User: A lone tryptophan sits in a helix of my target, at a site it shares with methionine, isoleucine and several charged residues. The target is a DUF1905 domain-containing protein from the TACK group, and the binder is a nanobody.

Target: MPIVGKIELKADKDVAAGAETSLSELFSYSERRKEFTLESDIERDKTKLRITVSKLESLETVADITKKKGEKTNIWMVMKIADFSKKVKAKEDIKKGDSLTVTVEAL

Starting nanobody: QLQLVESGGGLVQAGGSLRLSCTASGSAYQMGWFRQGPGKEREFVAYITVDSGSTYYADSVKGRFTISRDNAKNTLYLQMNSLKSEDTAVYYCAAKYTYDGDFNDVWGKGTRVTVSS

Folding the sequences together gives this model.
Amino acid sequence: MPIVGKIELKADKDVAAGAETSLSELFSYSERRKEFTLESDIERDKTKLRITVSKLESLETVADITKKKGEKTNIWMVMKIADFSKKVKAKEDIKKGDSLTVTVEAL
Amino acid sequence: QLQLVESGGGLVQAGGSLRLSCTASGSAYQMGWFRQGPGKEREFVAYITVDSGSTYYADSVKGRFTISRDNAKNTLYLQMNSLKSEDTAVYYCAAKYTYDGDFNDVWGKGTRVTVSS
Repeated sequence: MPIVGKIELKADKDVAAGAETSLSELFSYSERRKEFTLESDIERDKTKLRITVSKLESLETVADITKKKGEKTNIWMVMKIADFSKKVKAKEDIKKGDSLTVTVEAL
Repeated sequence: QLQLVESGGGLVQAGGSLRLSCTASGSAYQMGWFRQGPGKEREFVAYITVDSGSTYYADSVKGRFTISRDNAKNTLYLQMNSLKSEDTAVYYCAAKYTYDGDFNDVWGKGTRVTVSS
């Protein structure tokens, strides 16, 4: 699966292994706005995405914007606002301040 | 370029109600409310998808706040009931929109809400 982008974001809360969280609870708004460069084209409502945060189970969505490889964006623009409220399970303990890798892949 | 103008902020007693408005100068496909309390990061409050009307709320406001939209007026509302001192913040309207084939977001300047006990 082609990588759309990767970025390191800081956790804003503790989450115990096995507990559910959401990306809006886990990452502050300023973290979700941090920029990365697109490594692949994406097309709104057509490009299916897998979002994987280290130590969390993945979520799937579709792109919320259309942008070309090489352009800068952030996960706030790429993901639909609703995706940030979806509950996902932590596979490991997460501590506030941890740097977590967010990987966006095209399916 | 899309412009957003918030109104309706003010001073209100705890337990009271207030309705915020946000008028957009054009069409957006997602609109929402965020807030920034003293010394805090800007946080999500509520949003609506313009085409489907689906609504989503932060846990801290569920059951107390209602987001709605008047499509004819391009106006977003936030009805805030059972206000608490913790709701004191500058409230910002935000939108995602398209312009000239490109995807953008925009923020209003904010409207201040102060909840006194």

How do they meet?

Reply: The structures and outcomes I describe are a model's predictions, plausible but unconfirmed by measurement. Numbering is sequential along each chain, with no antibody scheme.

That tryptophan, target W76, lies against binder F34 and K96. Binder K96 also forms a salt bridge with target D64, and binder D105 forms another with target R33. Binder F103 rests on the target's loop residues R44, I65 and T66.

User: If the T49Y variant were made, would it lose grip on the target?

Reply: No, its predicted grip tightens, making it the best design so far. The threonine has no lasting target contact, while the longer tyrosine just reaches target R44, D64 and K80. It may fill spare room, though such light contacts hardly explain the gain.

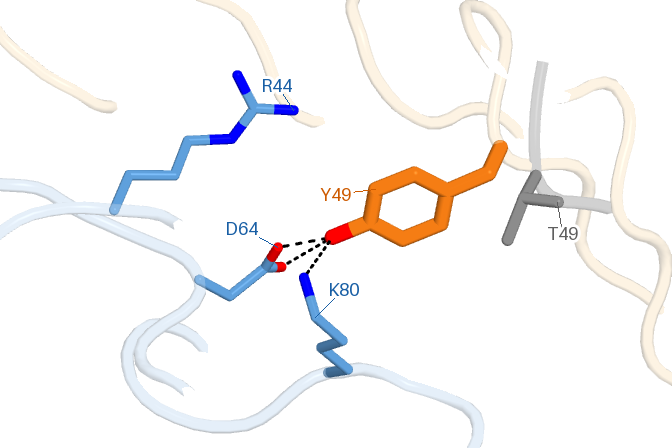
T49Y near target R44, D64 and K80, with the old side chain gray, the new one orange and target residues blue. Here and below, any dashes link polar atoms that lie close in one sampled model; some don't hold up in repeat predictions, and the text doesn't count them.

User: Does Y29W in the nanobody make it a weaker binder?

Reply: Yes, it is predicted to be weaker, so the tyrosine stays. Binder Y29 lies against target R44 and hydrogen-bonds to the backbone of D64. Tryptophan trades both for contact with target M77, which apparently does not make up for them.

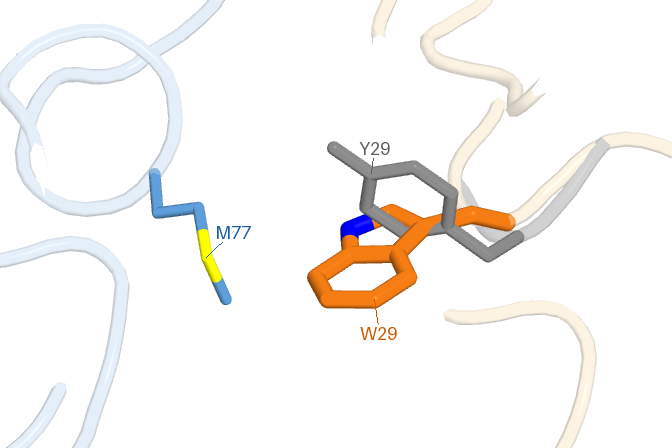
Y29W beside target M77, with the old binder laid onto the new pose.

User: Say whether K96L, N104Y and D105E together hurt or help binding.

Reply: They hurt predicted binding and are not kept. Binder L96 still touches target M77, but loses the lysine's salt bridge to D64, backbone hydrogen bonds to W76 and M79, and contact with I81. Binder Y104 loses the asparagine's faint touch on target M77, and E105 keeps only the bridge to target R33. The lost polar contacts may be the cost, but this step cannot separate the swaps.

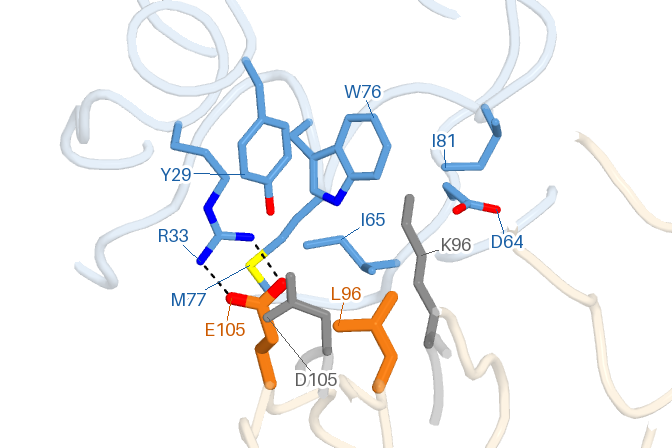
K96L and D105E with target Y29, R33, D64, I65, W76, M77 and I81.

User: Would an F103Y variant lose grip?

Reply: No, its modelled grip stays about the same, and the swap is not adopted. Either ring rests on target R44, I65 and T66, and the added hydroxyl finds no partner. Binder Y49 and Y56 gain contacts with target I81, to no clear benefit.

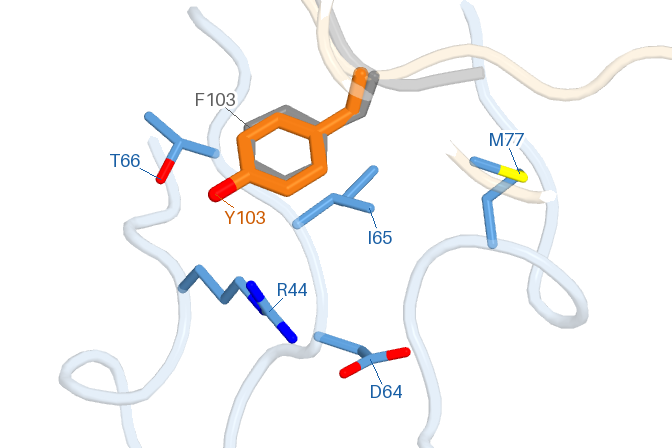
F103Y with target R44, D64, I65, T66 and M77.

User: Does F103D make it a weaker binder?

Reply: No, a far stronger one in the predictions, and this becomes the best design so far. Aspartate keeps the contacts with target I65 and T66 and forms a salt bridge with R44. It also hydrogen-bonds to the backbone of target T66, while its own backbone bonds to T66 and K67. A small acid seems to suit this basic patch better than a ring, pairing with the arginine and letting the backbones meet.

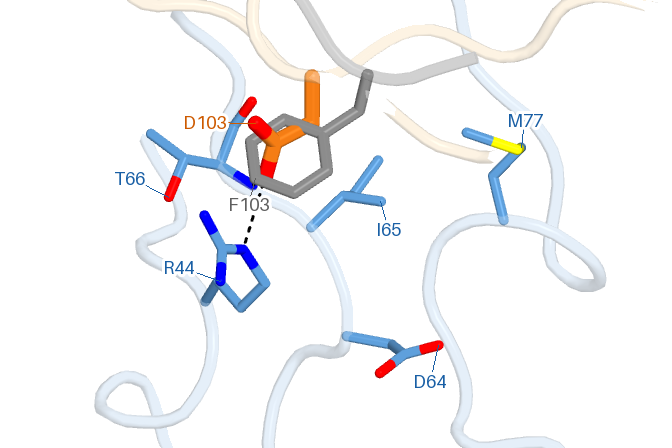
F103D with target R44, D64, I65, T66 and M77.

User: Do Y49V, D103F and N104Y together hurt or help?

Reply: They hurt predicted binding badly and are dropped. The model cannot place this variant reliably, so there are no new contacts to read. The swaps remove binder Y49's hydrogen bonds to target D64 and I81, D103's bridge to target R44, and N104's bond to target K67. No one loss can be singled out.

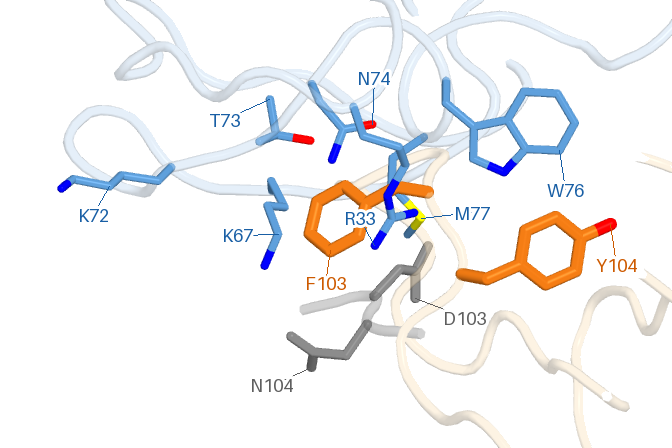
D103F and N104Y laid onto the earlier design's pose, with target R33, K67, K72, T73, N74, W76 and M77.

User: With N104Y alone, would the nanobody lose grip?

Reply: Yes, its predicted grip loosens greatly, so the best design so far stands. Binder N104 hydrogen-bonds to target K67, and with tyrosine no trustworthy pose emerges. In this sequence, losing that bond or adding bulk may unsettle the binder loop carrying D103.

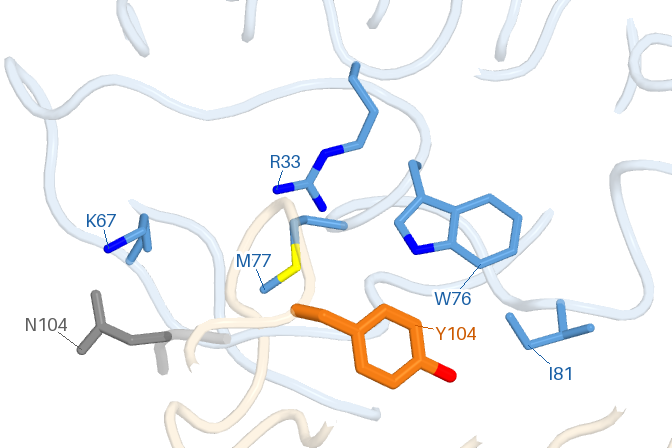
N104Y laid onto the earlier design's pose, with target R33, K67, W76, M77 and I81.

User: Do A28V, Y49V and D103F make it a weaker binder?

Reply: Yes, much weaker by prediction, and none is kept. Binder position 28 has no stable target contact either way, and V49 loses the tyrosine's hold on target D64 and I81. Binder F103 returns to target R44, I65 and T66 without the salt bridge or hydrogen bonds. That reverses a large gain and probably contributes, though the three swaps share the result.

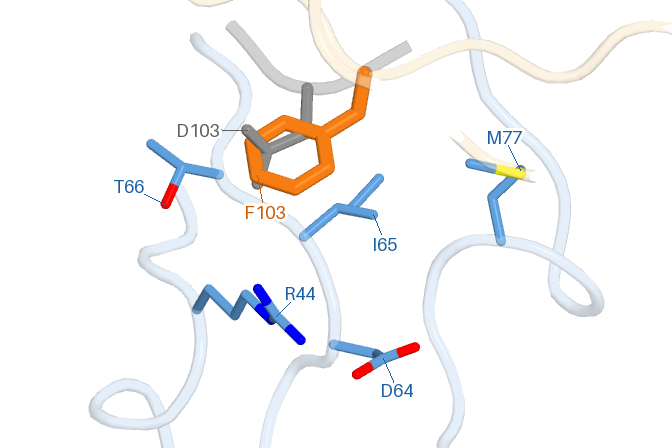
D103F with target R44, D64, I65, T66 and M77.

User: Say whether K96L, N104Y and D105E hurt or help now that the binder carries D103.

Reply: They help predicted binding, and all three join the best design so far. Binder L96 gives up the bridge to target D64 and only grazes M77. Binder Y104 brushes target K67 in place of a hydrogen bond, while E105 retains the bridge to target R33 and contact with M77.

These contacts do not explain the gain, but context clearly matters. The same trio hurts when the binder has F103, and N104Y hurts without its two companions.

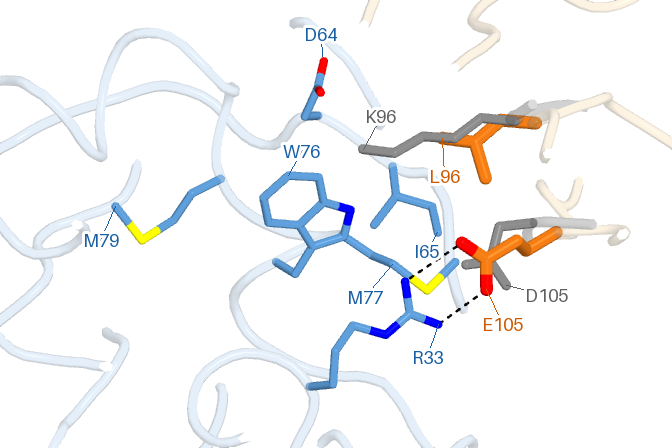
K96L and D105E with target R33, D64, I65, W76, M77 and M79.

User: If the D103Y variant were made, would it lose grip?

Reply: Yes, its computed grip loosens sharply, so D103 stays. The variant has no dependable pose. Tyrosine lacks the charge that pairs with target R44, and its bulk may prevent the hydrogen bonds to T66 and K67. This fits the earlier step where tyrosine does no better than phenylalanine.

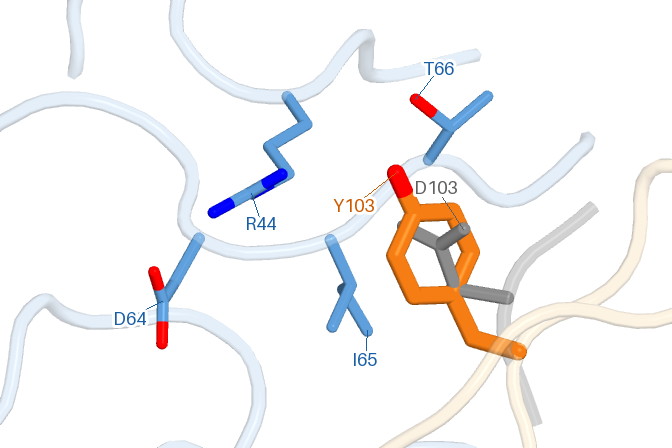
D103Y with target R44, D64, I65 and T66.

User: Do Y49V, D103F and E105F weaken the binder?

Reply: Yes, it is predicted to be far weaker, and the swaps are discarded. The model finds no convincing placement. Both acids that pair with target R44 and R33 are gone, along with the tyrosine that bonds to target D64, so several anchors probably fail together.

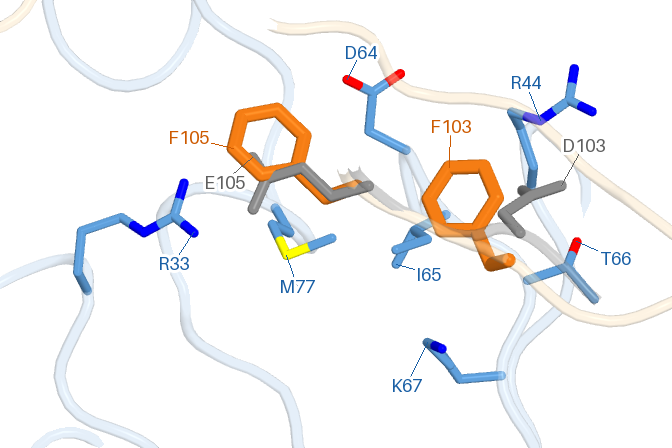
D103F and E105F laid onto the earlier design's pose, with target R33, R44, D64, I65, T66, K67 and M77.

User: Does E105F by itself hurt or help?

Reply: It hurts predicted binding severely, so E105 remains. Glutamate bridges to target R33 and lies against M77. Phenylalanine touches target R33, W76 and M77 but cannot form a salt bridge. Even beside those hydrophobic residues, the charge pair appears to be worth more than added nonpolar contact.

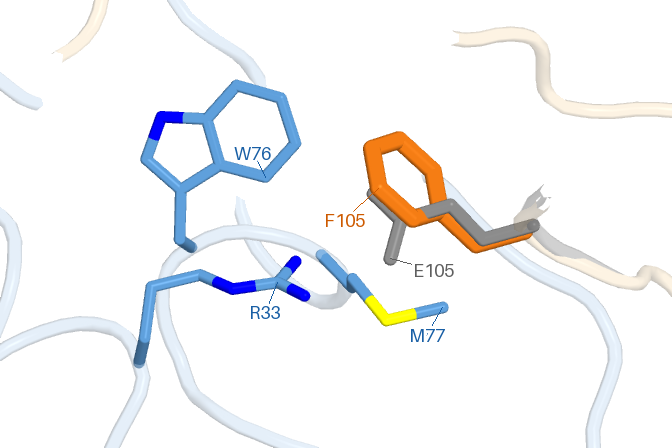
E105F with target R33, W76 and M77.

User: Would an L96V variant lose grip?

Reply: No, its expected grip is about unchanged, and the best design so far keeps leucine. Valine sits against target M77, which leucine only skims, and binder Y29 gains a hydrogen bond to target R44. Either aliphatic side chain seems adequate here.

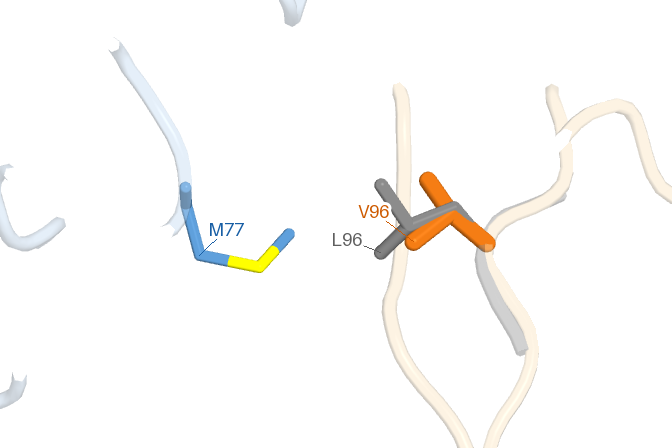
L96V with target M77.

User: Does Y49V alone make it a weaker binder?

Reply: Yes, weaker in the model, so Y49 stays. The tyrosine lies against target D64 and I81, hydrogen-bonding to D64 and to the backbone of I81. Valine manages only a light touch on target I81, presumably because it is short and has no hydroxyl.

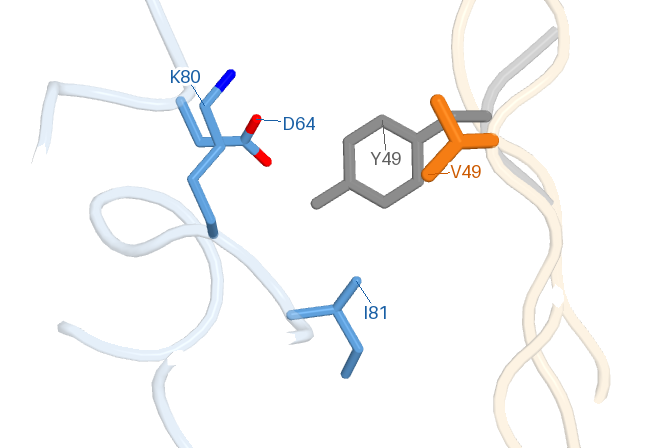
Y49V with target D64, K80 and I81.

User: Say whether T98D hurts or helps.

Reply: It hurts predicted binding greatly and is rejected. Binder T98 hydrogen-bonds to target R44, whereas aspartate holds no lasting contact. An acid near an arginine does not guarantee a salt bridge. Target R44 already pairs with binder D103, and another negative charge may be repelled or simply point the wrong way.

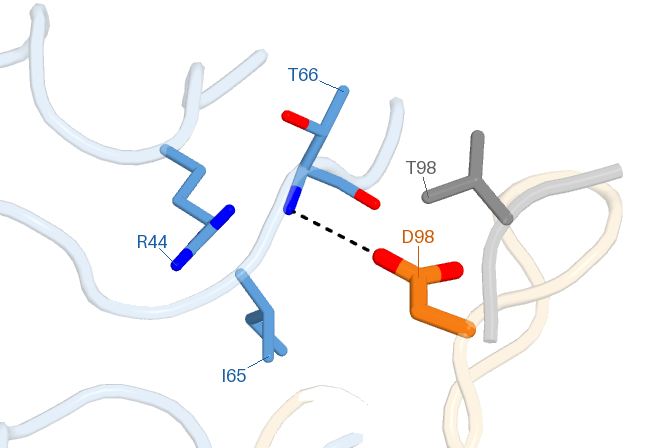
T98D with target R44, I65 and T66.

User: If the Y49N variant were made, would it lose grip?

Reply: Yes, its predicted grip loosens a great deal, and tyrosine is retained. Asparagine loses the contacts with target D64 and I81, and the nanobody shifts on the target. Being able to hydrogen-bond seems insufficient without the ring's reach and surface.

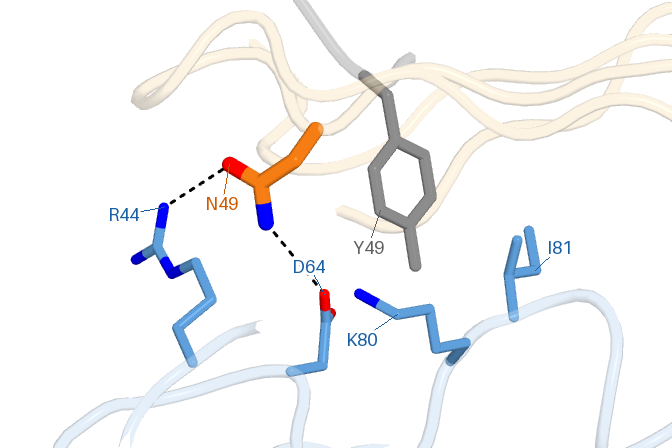
Y49N with target R44, D64, K80 and I81.

User: Which design comes out best overall?

Reply: The one carrying T49Y, K96L, F103D, N104Y and D105E. It is predicted to bind far better than the start, with a confidently modelled interface.

Final nanobody: QLQLVESGGGLVQAGGSLRLSCTASGSAYQMGWFRQGPGKEREFVAYIYVDSGSTYYADSVKGRFTISRDNAKNTLYLQMNSLKSEDTAVYYCAALYTYDGDDYEVWGKGTRVTVSS

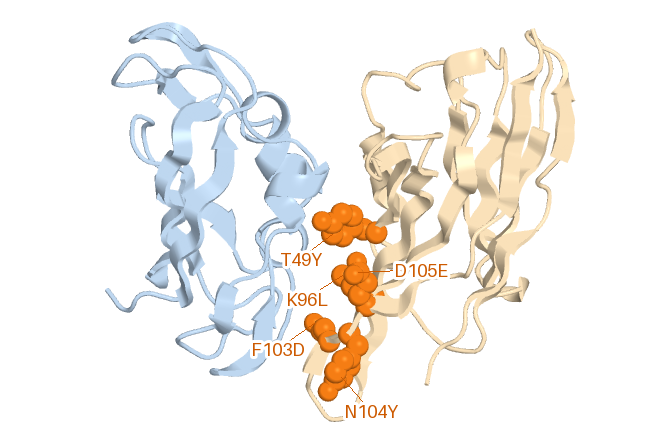
The whole final complex, with the target pale blue, the binder pale orange and side chains that differ from the start as orange spheres.

User: What does this target want from a binder?

Reply: The predictions favor two well-placed acids. One is aspartate at binder 103, which pairs with target R44 and bonds to the loop at T66 and K67. The other is an acid at binder 105, facing target R33. They also favor tyrosine at binder 49, spanning target D64 and I81, and keeping binder Y29 and T98 beside target R44. Binder F34 and F44 cover target Y29 and W76, and binder Y47 and Y56 cover target I81, though no swap tests those rings.

At binder 96, leucine and valine fare alike, but L96 and Y104 are favored only as a set with E105, once D103 is present. The predictions argue against aromatic rings at binder 103 or 105, short side chains at 49, tryptophan at 29 and an extra aspartate at 98.